Mutating a nanobody against an ArnR1-like winged helix-turn-helix protein

The target is an ArnR1-like winged helix-turn-helix domain-containing protein from Sulfolobaceae, possibly just one domain of it. The site is largely helical, with Y27 and L29 near the charged E37 and K41, a loop at G30 and G31, and a stretch running from N78 to A92.

Target sequence: MRLPTLSVESSMTEIVSAKYKFLILLYQLGGEASWSEIFYKWRTSEISRYADELIAKGLVTDKWEKTKRIFQLTEKGNALVLKILEIENMVAQ

Starting nanobody: EVQLQESGGGLVQAGGSLRLSCAASGSILSKNLTGWYRQAPGKQREVVAVILRSGNTGYVDSVKGRFTISRDNAKNTVYLQMNSLKPEDTAVYYCNVKYVRSFGYQEWGKGTLVTVSS

Numbering is sequential along each chain, with no antibody scheme. The nanobody starts with L33, V50 and L52 around target Y27, and V100 and F103 against target L29. Its framework meets the target's last helix, where binder D61 forms a salt bridge with K83.

All structures and binding outcomes here come from computation, and none has been measured. Each mutant is built on and compared with the working design, the best one so far.

Changing G to Q at position 104, in CDR3, leaves the ranking about the same. Neither residue keeps hold of the target, and the loss of binder E46's hydrogen bond to target N89 has no evident cost. The working design keeps its glycine.

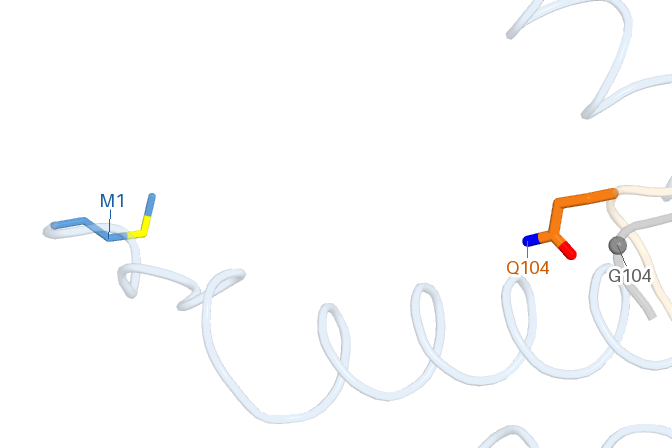
G to Q at position 104 near target M1, with the old side chain in gray, the new one in orange and the target in blue. Only one of the repeated predictions is pictured each time, with dashes for its possible hydrogen bonds; the text goes by what most predictions agree on, which may be fewer bonds.

A mutant with F to L at position 103 and Y to R at position 105, both in CDR3, scores above the working design. Leucine keeps the phenylalanine's contacts with target Q28, L29 and K41 but loses L25, while position 105 stays unengaged. Binder Q44 also reaches target Q93. The contacts offer no clear explanation, and neither mutation can take the credit alone. Both carry forward.

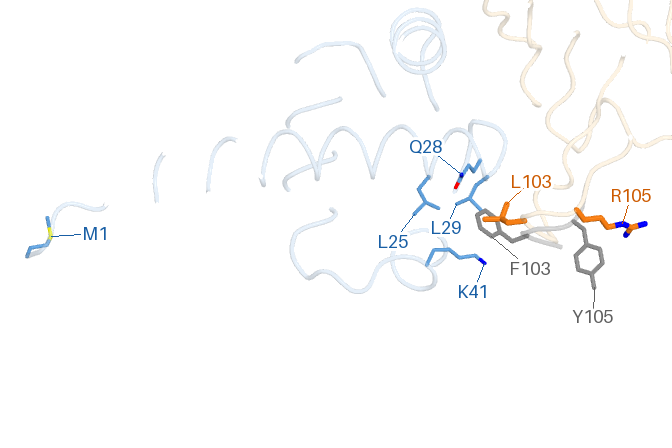
F to L at position 103 and Y to R at position 105, with target M1, L25, Q28, L29 and K41.

Pairing L to V at position 33 in CDR1 with R to Y at position 53 in CDR2 gives a similar predicted binder. The pose shifts, and position 33 moves from target Y27 to G30. Position 53 loses its contact and backbone hydrogen bond with G30, while binder Y37 gains a hydrogen bond to target Y27. Gains and losses may cancel, and the pair is dropped.

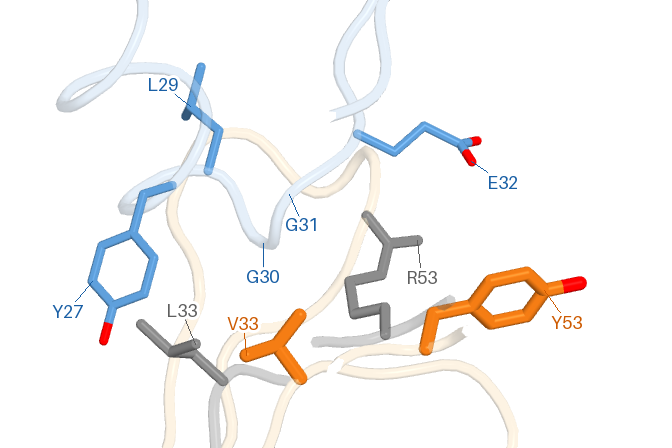
L to V at position 33 and R to Y at position 53, with target Y27, L29, G30, G31 and E32.

With L to F at position 52 and R to E at position 53, the mutant ranks far worse. It cannot be placed reliably on the target. Binder L52 had nestled against target Y27, L73 and N78, and R53 against G30. A rigid ring might fit poorly, or the new acid might be repelled by target E32. Neither is kept.

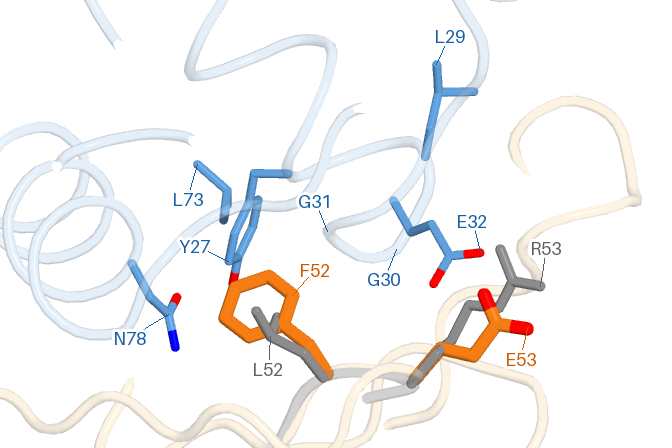
L to F at position 52 and R to E at position 53, laid onto the earlier pose, with target Y27, L29, G30, G31, E32, L73 and N78.

Swapping V to F at position 100, in CDR3, yields a better predicted binder. Valine touched target L29, whereas the larger ring lies against E32 in a shifted pose. Binder Y37 now hydrogen bonds to target Y27 and binder L33 reaches G30, while L52 leaves Y27 and L73. The benefit may come from this reseating as much as from the ring itself. F100 joins the working design.

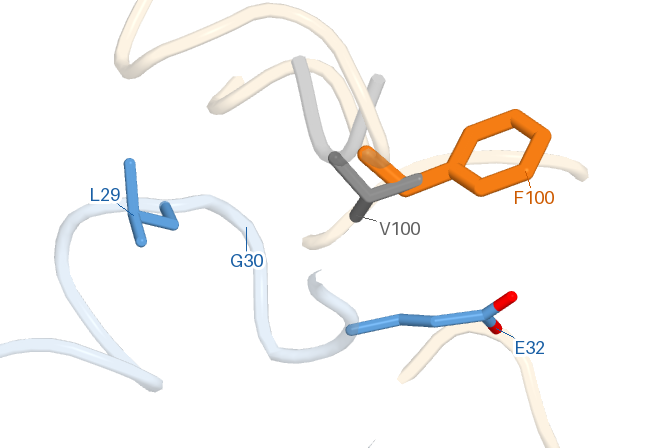
V to F at position 100, with the old binder laid onto the new pose, near target L29, G30 and E32.

Next door, S to D at position 102 is expected to make a weaker binder. Serine had a backbone hydrogen bond to target E37, which aspartate only grazes. Binder L103's bond to E37 and R101's salt bridge with target E32 also disappear. Repulsion between the acids is a plausible cause, and serine stays.

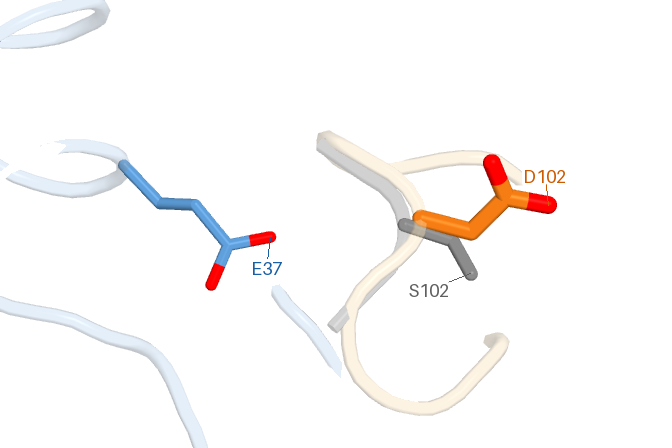
S to D at position 102, with target E37.

Going back from L to F at position 103 ranks better. In this pose, both residues lie against target E37 and Y40 and make a backbone hydrogen bond to E37. The partners are unchanged, so it is only an inference that the flat ring covers this surface more fully. The working design takes F103 and retains R105.

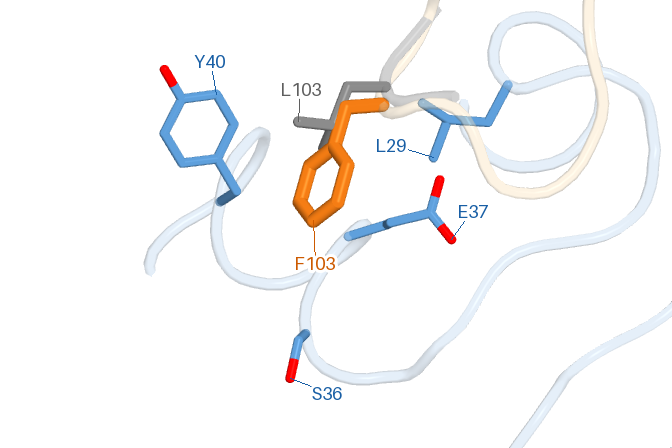
L to F at position 103, with target L29, S36, E37 and Y40.

Combining L to D at position 52 with K to G at position 98, in CDR3, scores far below the working design. Leucine's contact with target N78 becomes marginal with aspartate. Glycine removes the long side chain that lay along target Y27 and Q28, and binder R101 slips off target E32. Lost packing probably hurts, though the blame cannot be divided. Both mutations are discarded.

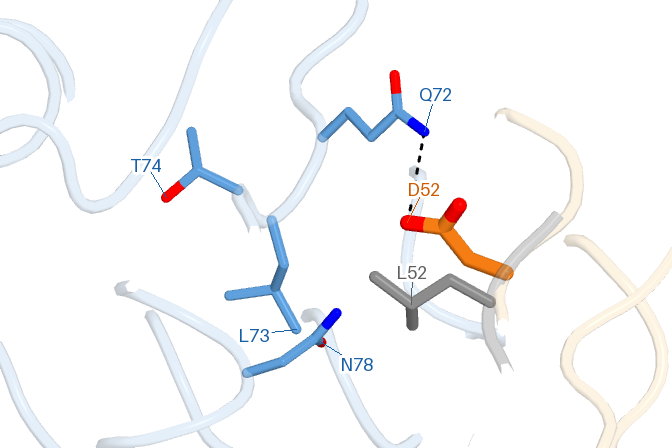
L to D at position 52, with target Q72, L73, T74 and N78.

On its own, L to Y at position 52 gives a poorer predicted binder. Tyrosine reaches beyond target N78 to G30, G31 and L73, and adds a hydrogen bond to N78. However, binder R53 loses its salt bridge with target E32, and R101 its backbone bond to that residue. These losses may outweigh the local gain. The working design is unchanged.

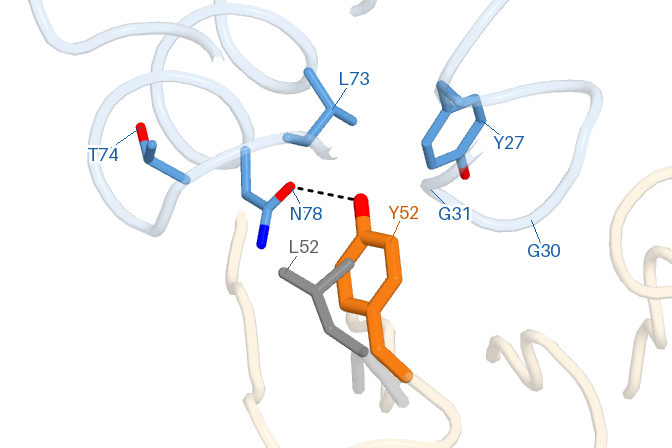
L to Y at position 52, with target Y27, G30, G31, L73, T74 and N78.

The mutant with K to Y at position 98 ranks far worse. No dependable pose emerges, so there are no new contacts to read. Lysine's slim, flexible chain may fit beside target Y27 and Q28 in a way a ring cannot. K98 remains.

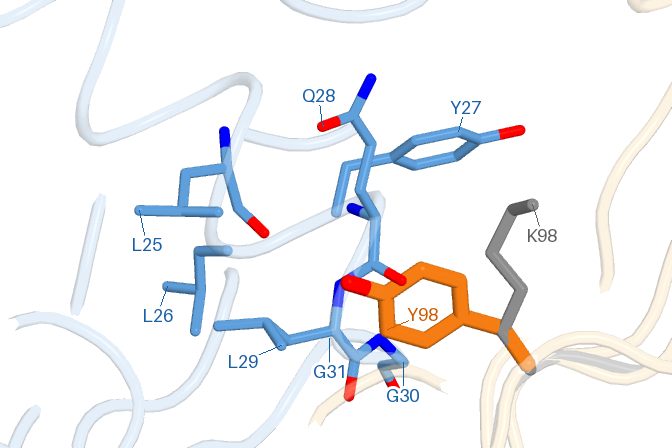
K to Y at position 98, laid onto the earlier pose, with target residues L25 through G31.

Tried with F103 in place, S to D at position 102 scores below the working design. This time the backbone hydrogen bond to target E37 survives, but binder R101 loses its salt bridge and backbone bond with target E32. The common thread is that an added acid seems to unsettle the loop on this acidic patch. Serine is kept.

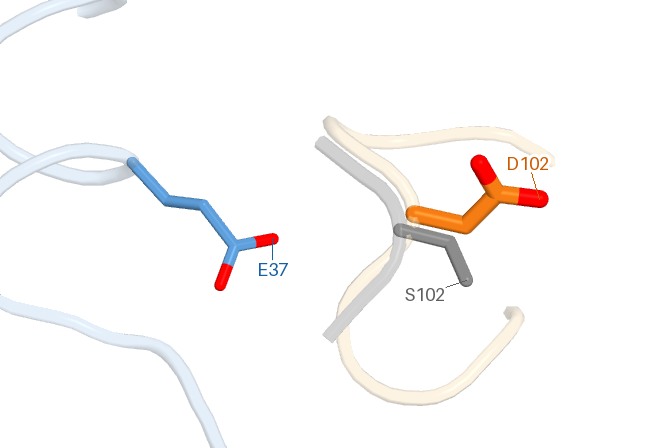
S to D at position 102, beside target E37.

Together, L to T at position 33 and L to Y at position 52 are expected to make a stronger binder. Threonine gives up leucine's contact with target Y27, stays against G30 and hydrogen bonds to its backbone. Tyrosine covers target G30, G31 and N78 and bonds to N78, while binder K98 also reaches G30.

The same bonds from binder R53 and R101 to target E32 are lost as with tyrosine alone, so T33 makes the difference between those mutants. It may leave room for the ring while anchoring the glycine loop, though it is untested without Y52. Both enter the working design.

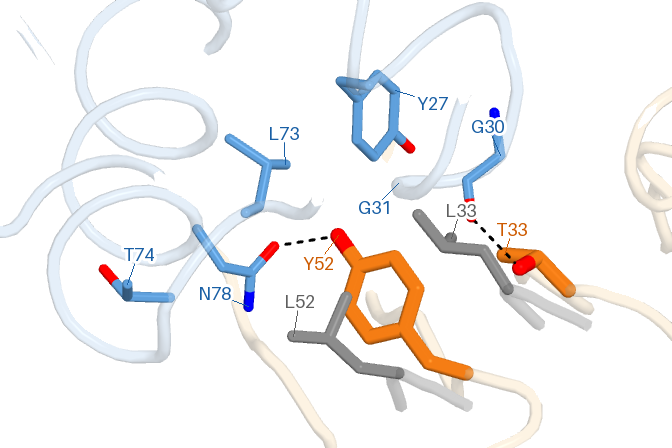
L to T at position 33 and L to Y at position 52, with target Y27, G30, G31, L73, T74 and N78.

Changing K to R at position 98 and G to D at position 104 produces a much poorer predicted binder. Arginine preserves the charge but only brushes target Y27 and Q28, and no longer reaches G30. Aspartate loses glycine's faint contact with target L29 and K41, and binder S102 lets go of target E37. Either the bulkier arginine tip or the loss of glycine's flexibility could displace CDR3. The pair is set aside.

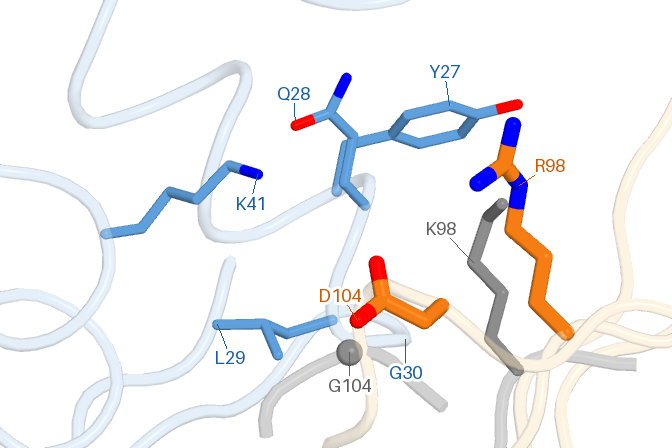
K to R at position 98 and G to D at position 104, with target Y27, Q28, L29, G30 and K41.

A mutant with Y to F at position 99 scores about level with the working design. Both rings merely skim target L29, suggesting that the hydroxyl contributes little. Tyrosine stays.

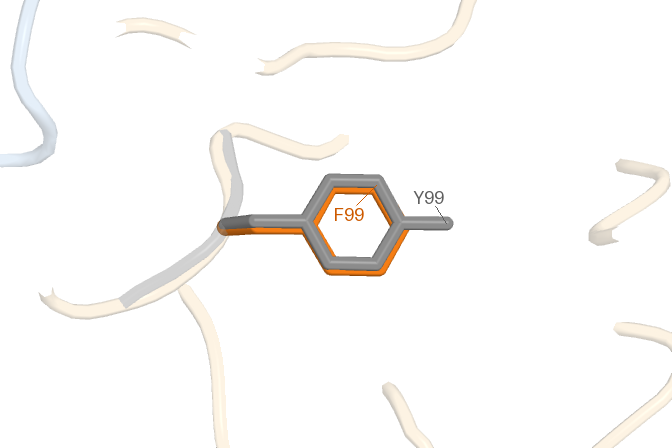
Y to F at position 99, with no target residue close enough to draw.

Made alone, F to L at position 103 ranks far worse. Leucine leaves target E37 and Y40 for glancing contact with L29 and K41, and both S102 and position 103 lose their backbone bonds to E37. The earlier gain with this mutation came alongside R105 and before the pose shifted. In the present pose the ring appears to hold the loop down, and it is retained.

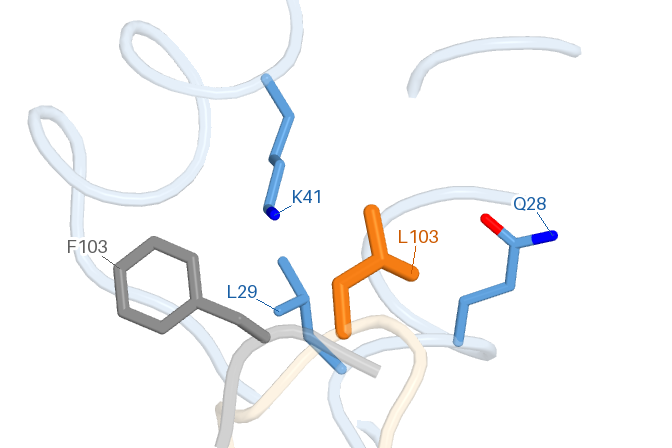
F to L at position 103, with the old binder laid onto the new pose, near target Q28, L29 and K41.

With F to S at position 103 and G to A at position 104, the mutant is expected to be a much weaker binder. Serine keeps the backbone bond to target E37 but loses the ring's packing against E37 and Y40. Alanine, like glycine, hardly engages, and binder R101 loses target E32 and I70. The missing ring is a likely cause, though alanine may contribute. Neither carries forward.

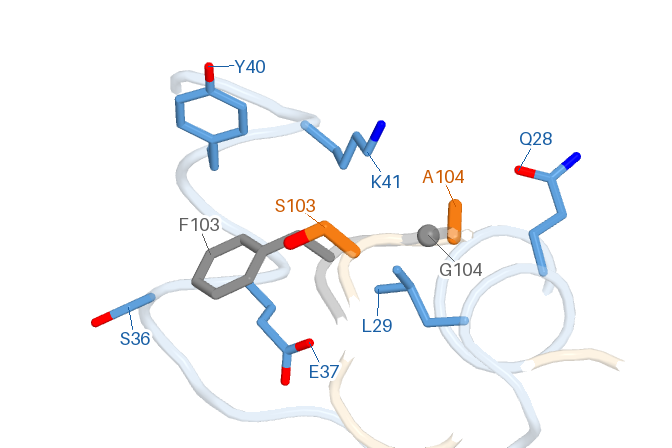
F to S at position 103 and G to A at position 104, with target Q28, L29, S36, E37, Y40 and K41.

The best design overall carries T33, Y52, F100 and R105. It ranks far better than the starting nanobody, and its interface is predicted with confidence.

Final nanobody: EVQLQESGGGLVQAGGSLRLSCAASGSILSKNTTGWYRQAPGKQREVVAVIYRSGNTGYVDSVKGRFTISRDNAKNTVYLQMNSLKPEDTAVYYCNVKYFRSFGRQEWGKGTLVTVSS

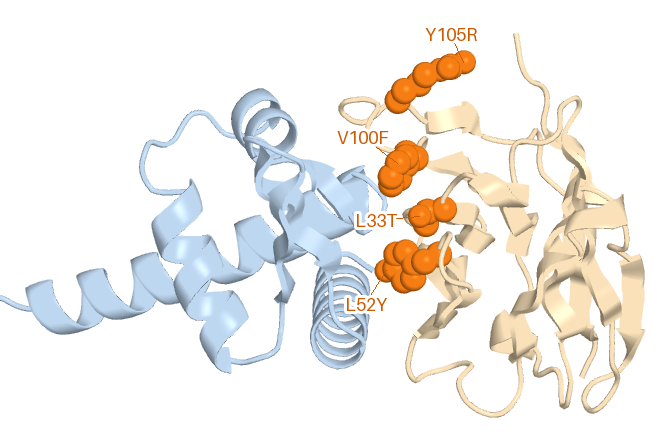
The final complex, with the target in pale blue, the binder in pale orange and side chains that differ from the start as orange spheres.

For this target, the predictions favor a small polar T33 paired with an aromatic Y52 over the target's glycine loop and N78. In CDR3 they favor lysine at 98 along target Y27 and Q28, and phenylalanine at both 100, against target E32, and 103, against target E37 and Y40. Between the rings, binder R101 forms salt bridges with target E32 and E65, and a small, neutral S102 bonds to E37.

The framework supplies the rest of the modelled interface, though it is never mutated here. Binder Y37 bonds to target Y27, V47 sits against the hydrophobic L82 and L85, D61 pairs with K83, and E46 bonds to N89.

The predictions argue against an acid at binder position 102, a smaller side chain at 103 in this pose, and Y52 while leucine remains at 33. They also discourage replacing K98, although only its change to tyrosine is tested alone.